Biochemist: The target is a HicB-like antitoxin domain-containing protein from Bacillota: MKDRYIFAAIFDYADDGISVRFPDLPGAFSCGETDEEAFRMAKECLAVHLYGMEQDGEVIPEPTRTLDLRLHANESAVLVDVWMPPFRDYMAQKAVKKTLTITKWLNDAAEEANVNFSRILQDGLKSYLGVSDRKSYEKGPVE

The starting binder is a nanobody, numbered sequentially: QVQLQESGGGLVQPGGSLRLSCAASGTSRVINLMGWYRQAPGKERELVASISFLGSTRYAESVEGRFTISRDNVKNTLYLQMNSLKPEDTAMYYCRDFEYGSWGQGTQVTVSS

What is the site like?

Structural biologist: It includes the target's helical stretches E37–D56 and F87–M91, strand F29–G32, and loops around G27 and V131. All structures and outcomes here are computed, not measured. Each candidate is compared with the parent, the best design so far.

Biochemist: Begin with S52K in binder CDR2. The starting design has no reliable pose, so no contacts to cite. Is predicted binding tightened or loosened?

Structural biologist: Loosened, by the look of it. The pose stays uncertain, leaving the cause unclear.

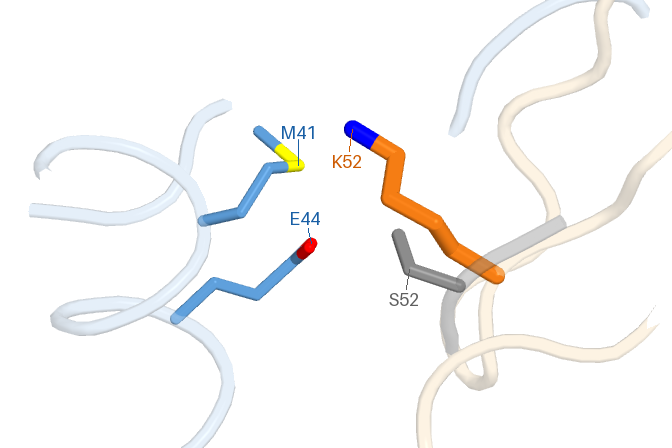
S52K beside target M41 and E44, with the old side chain gray, the new orange and target residues blue. Here and below, any dashes link polar atoms that lie close in one sampled model; the text follows the consensus of the predictions, so the two can differ.

Biochemist: Would L54W in CDR2 plus E99N in CDR3, both still without defined contacts, help or hurt the predicted interaction?

Structural biologist: Help, and both are kept. A pose emerges: W54 packs against target E44, F87 and Y90, with a backbone hydrogen bond to E44. N99 hydrogen-bonds to the backbone of target G27 and F29. A broad ring suits aromatic neighbors and an amide suits exposed backbone, but neither edit can take sole credit.

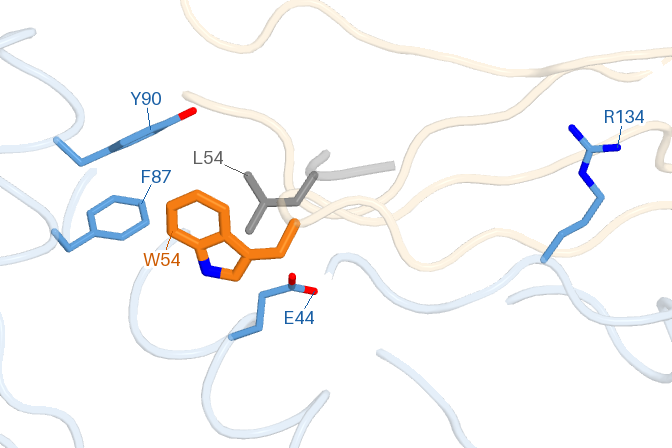
L54W with target E44, F87, Y90 and R134.

Biochemist: Binder G55, in CDR2, only grazes target S132. Is G55F's predicted binding stronger or weaker?

Structural biologist: Stronger, so it joins the parent. F55 lies against target V131, S132 and D133, probably covering loop surface that glycine cannot reach.

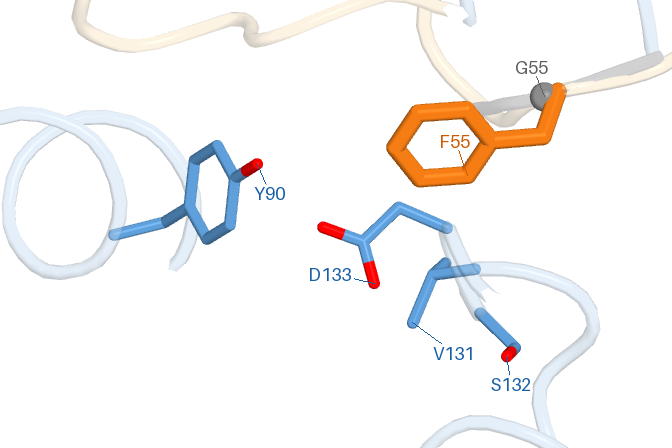
G55F with target Y90, V131, S132 and D133.

Biochemist: Binder V30, in CDR1, rests on target V48 and Y51. Sort V30P's prediction: stronger binder, weaker binder or no change.

Structural biologist: Stronger binder, and it carries forward. P30 keeps those partners, while binder R29 gains contact with target M53. Proline may steady the loop while remaining nonpolar.

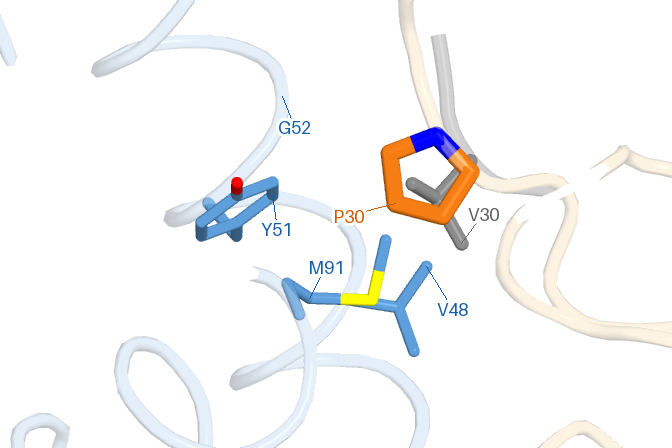
V30P with target V48, Y51, G52 and M91.

Biochemist: Binder R29 touches target G52, M53 and D56, forming salt bridges with D56 and E58. Binder F53, in CDR2, nestles among target E44, V48, F87, Y90 and M91. Do R29Y and F53W together weaken predicted binding?

Structural biologist: Yes, greatly, and the pose becomes unreliable. Tyrosine cannot form those salt bridges, and tryptophan may crowd the pocket. Either or both could be responsible.

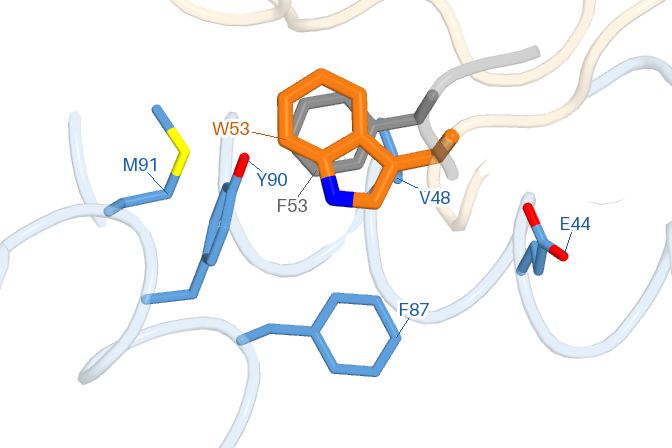
F53W with target E44, V48, F87, Y90 and M91.

Biochemist: Binder I31, in CDR1, brushes target V48. Does I31L tighten or loosen modelled binding?

Structural biologist: Seemingly neither, so the parent stands. Leucine is just as peripheral, which probably makes its different branching unimportant.

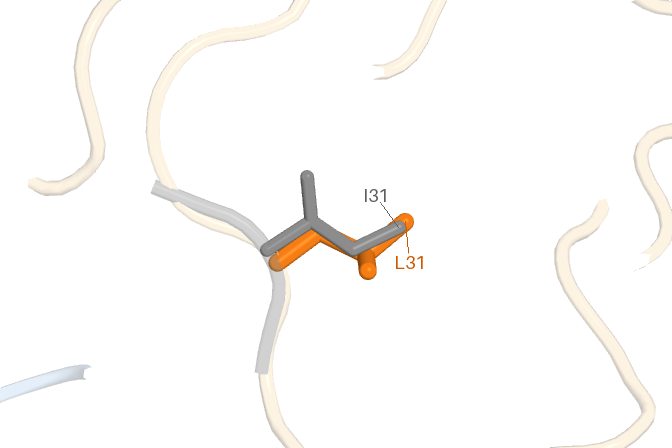
I31L, with no target residue close enough to draw.

Biochemist: Binder F55 covers target V131, S132 and D133. Would F55Y be expected to help or hurt?

Structural biologist: Neither, really, so F55 stays. Tyrosine covers the same residues, suggesting the ring does the work and the hydroxyl adds little.

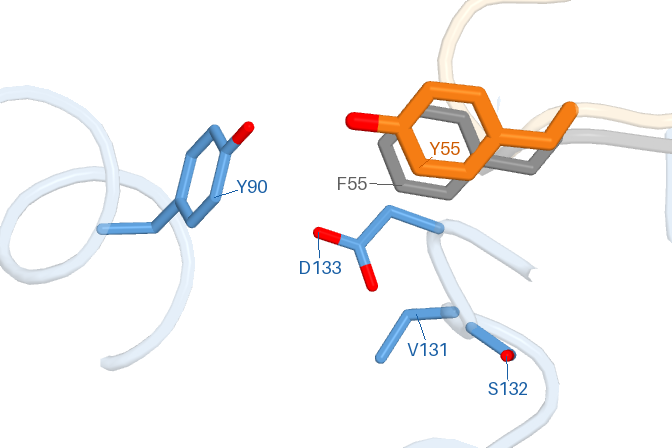
F55Y with target Y90, V131, S132 and D133.

Biochemist: Binder Y59, in CDR2, hardly reaches target K135. Is Y59E predicted to bind more strongly or weakly?

Structural biologist: About equally, and it is set aside. Despite the nearby lysine, glutamate finds no lasting partner. Binder P30 picks up target M91, without evident benefit.

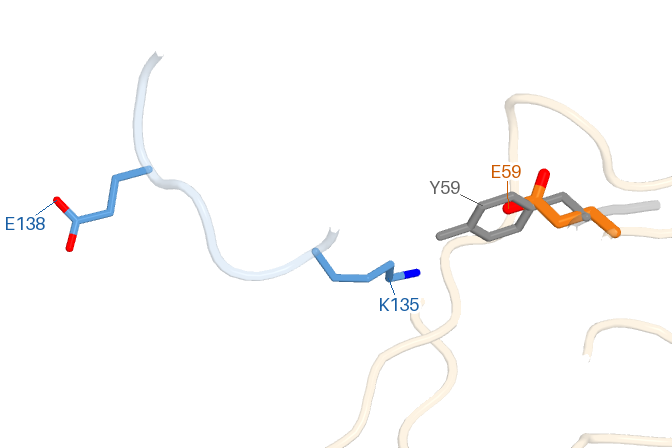
Y59E with target K135 and E138.

Biochemist: And Y59F, at that same marginal contact with target K135: stronger, weaker or unchanged in the prediction?

Structural biologist: Unchanged, so Y59 remains. Phenylalanine just skims target Y137. This position seems too far out to matter much.

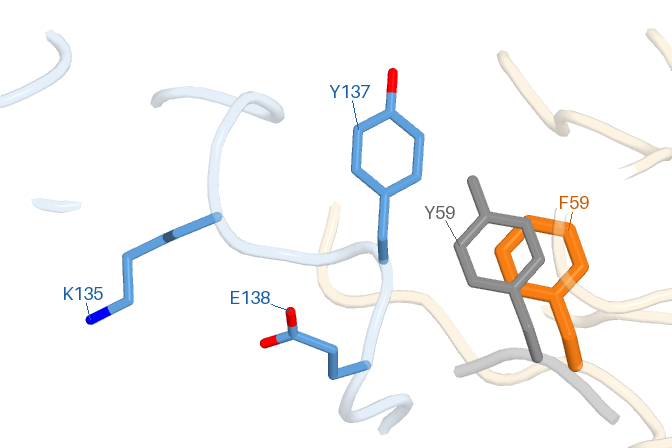
Y59F with target K135, Y137 and E138.

Biochemist: Now I31L with W54F. Binder I31 brushes target V48, while W54 sits against target E44, F87, Y90 and V131, its backbone bonded to E44. Is this a weaker predicted binder?

Structural biologist: Yes, weaker. Both positions keep their contacts, and binder P30 gains target M91. However, binder F55 loses target V131, and framework N73 and V74 lose target Y90 and Q93. Since I31L alone is neutral, W54F is the likely cause; the smaller ring may seat its neighbors less well.

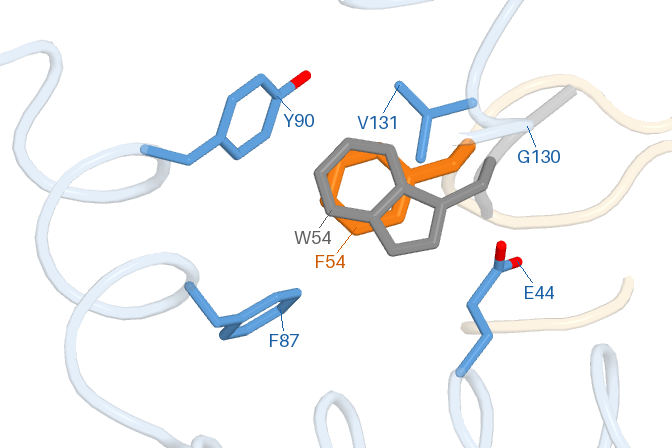
W54F with target E44, F87, Y90, G130 and V131.

Biochemist: Binder F53 occupies the pocket of target E44, V48, F87, Y90 and M91. With F53L, is modelled binding tightened or loosened?

Structural biologist: Loosened considerably, with no dependable pose left. Leucine is hydrophobic too, so the pocket probably needs the phenyl ring's size and flat shape.

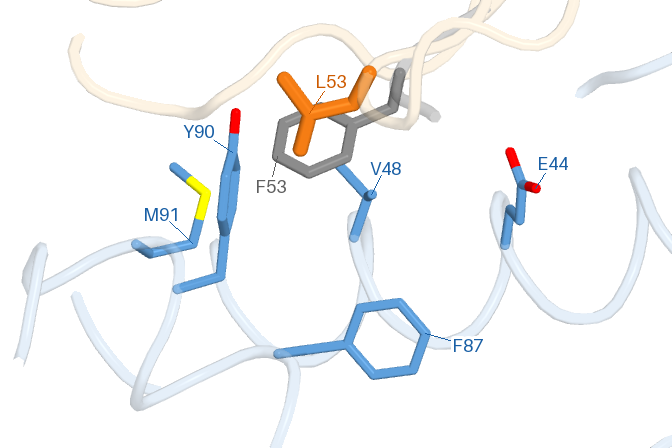
F53L with target E44, V48, F87, Y90 and M91.

Biochemist: Binder N32, in CDR1, lies against target C45 and V48. Would N32L help or hurt, as modelled?

Structural biologist: Neither, really, so N32 stays. Leucine keeps both partners and adds target E44, but the pose shifts. Its similar size may explain why it is tolerated.

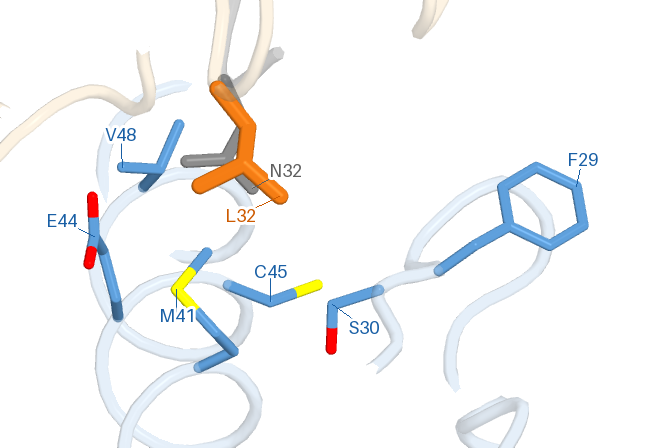
N32L with target F29, S30, M41, E44, C45 and V48.

Biochemist: From those same contacts, target C45 and V48, does N32K give stronger or weaker predicted binding?

Structural biologist: Weaker, although lysine retains them and also touches and hydrogen-bonds to target H49. Partly burying a charge may cost more than that bond returns.

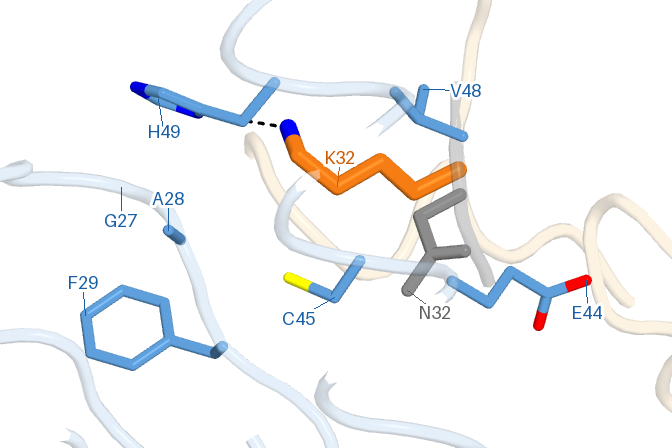
N32K with target F29, E44, C45, V48 and H49.

Biochemist: Binder W54 spans target E44, F87, Y90 and V131. Sort W54Y's prediction: stronger, weaker or no change.

Structural biologist: Much weaker. Tyrosine keeps the backbone bond and the packing with target E44 and F87, but loses Y90 and V131. A smaller ring with a polar tip seems poorly suited here.

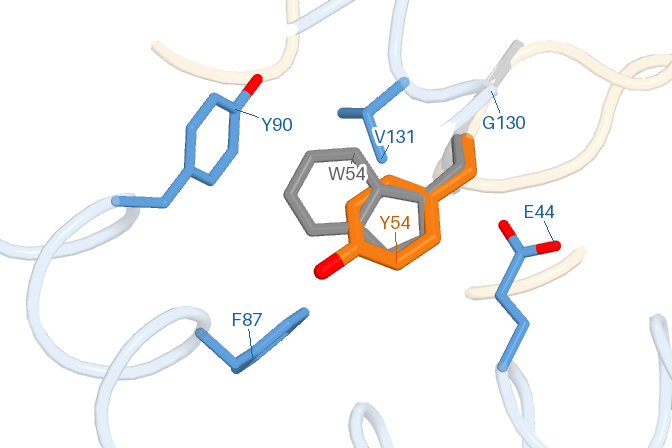
W54Y with target E44, F87, Y90, G130 and V131.

Biochemist: Does W54V, at that same patch, make a weaker predicted binder?

Structural biologist: Yes, far weaker, and no convincing pose survives. Valine is presumably too short to span the patch. Every replacement points to tryptophan's broad surface mattering.

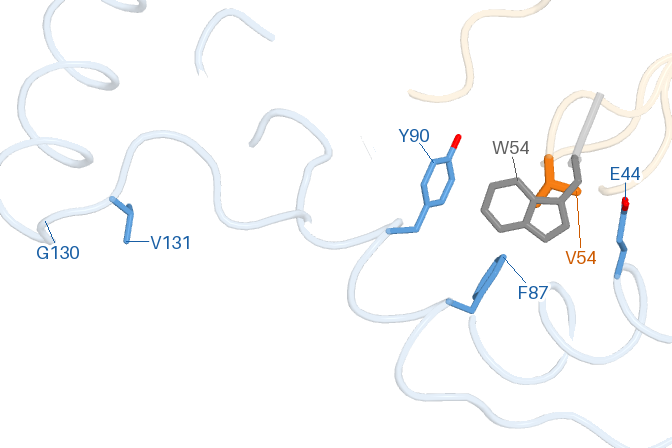
W54V with target E44, F87, Y90, G130 and V131.

Biochemist: Binder N32 touches target C45 and V48, while T57 in CDR2 has no consistent partner. Do N32V and T57N together tighten or loosen predicted binding?

Structural biologist: They loosen it sharply, and the pose turns uncertain. Valine's branching near the backbone might fit badly, or losing threonine might unsettle CDR2. The pair cannot be separated.

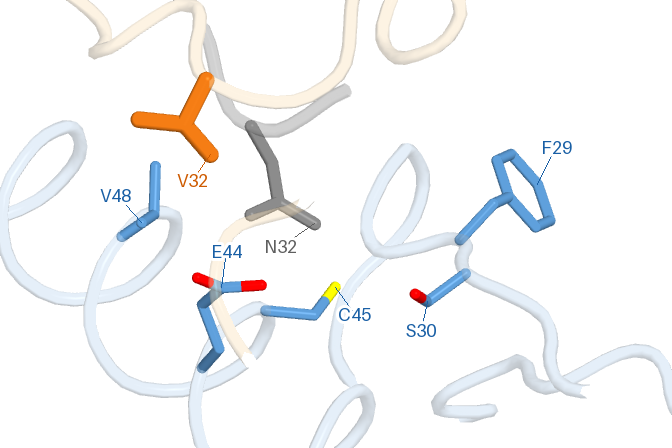
N32V laid onto the parent's pose, with target F29, S30, E44, C45 and V48.

Biochemist: Binder F98, in CDR3, makes no persistent target contact. Would F98L help or hurt the predicted interaction?

Structural biologist: Help, and it is kept. L98 has no steady contact either, but binder Y100 now rests on target G27. The effect looks indirect, perhaps through how CDR3 settles.

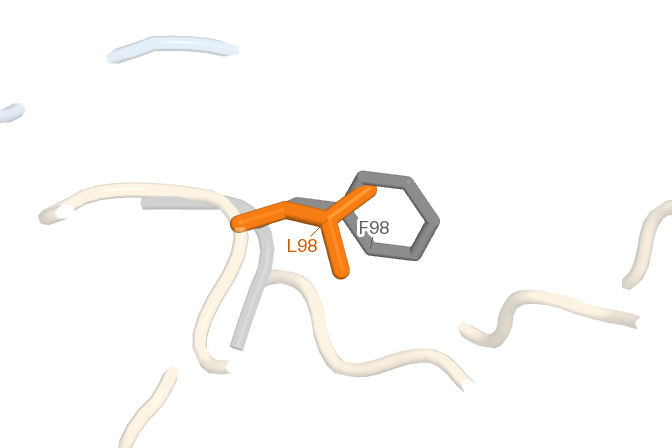
F98L, with no target residue close enough to draw.

Biochemist: Which design is best overall?

Structural biologist: The one carrying V30P, L54W, G55F, F98L and E99N. It has a confidently modelled interface and far better predicted binding than the start: QVQLQESGGGLVQPGGSLRLSCAASGTSRPINLMGWYRQAPGKERELVASISFWFSTRYAESVEGRFTISRDNVKNTLYLQMNSLKPEDTAMYYCRDLNYGSWGQGTQVTVSS

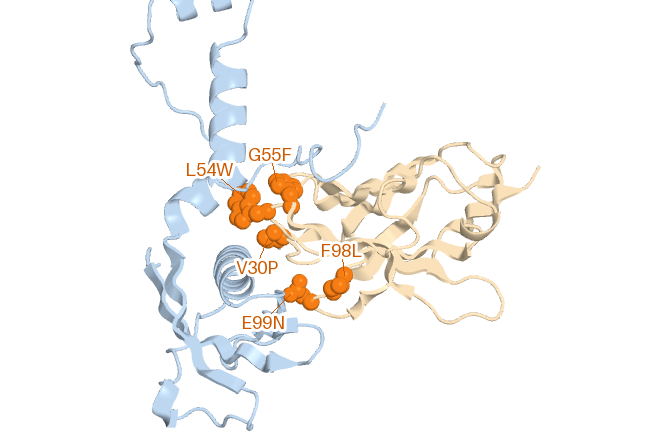
The final complex, target pale blue and binder pale orange, with side chains that differ from the start as orange spheres.

Biochemist: So what does this target want from a binder?

Structural biologist: The predictions favor an aromatic CDR2: F53 in the pocket by target V48, F87, Y90 and M91, W54 reaching from target E44 to V131, and phenylalanine or tyrosine at binder 55 over the target's V131–D133 loop. In CDR1, they favor P30 against target V48 and Y51, and an uncharged asparagine or leucine at 32. In CDR3, they favor L98, with N99 bonding to target backbone.

Polar contacts surround this core, though their individual worth is untested. Binder R29 pairs with target D56 and E58, and binder R58 with target E33 and E37. Binder S52 hydrogen-bonds to target E44, and binder N73 to target Y90.

Binder positions 31 and 59 tolerate the edits tried but gain nothing. The predictions argue against smaller side chains at 53 or 54, lysine at 32 or 52, and the pairs R29Y with F53W and N32V with T57N.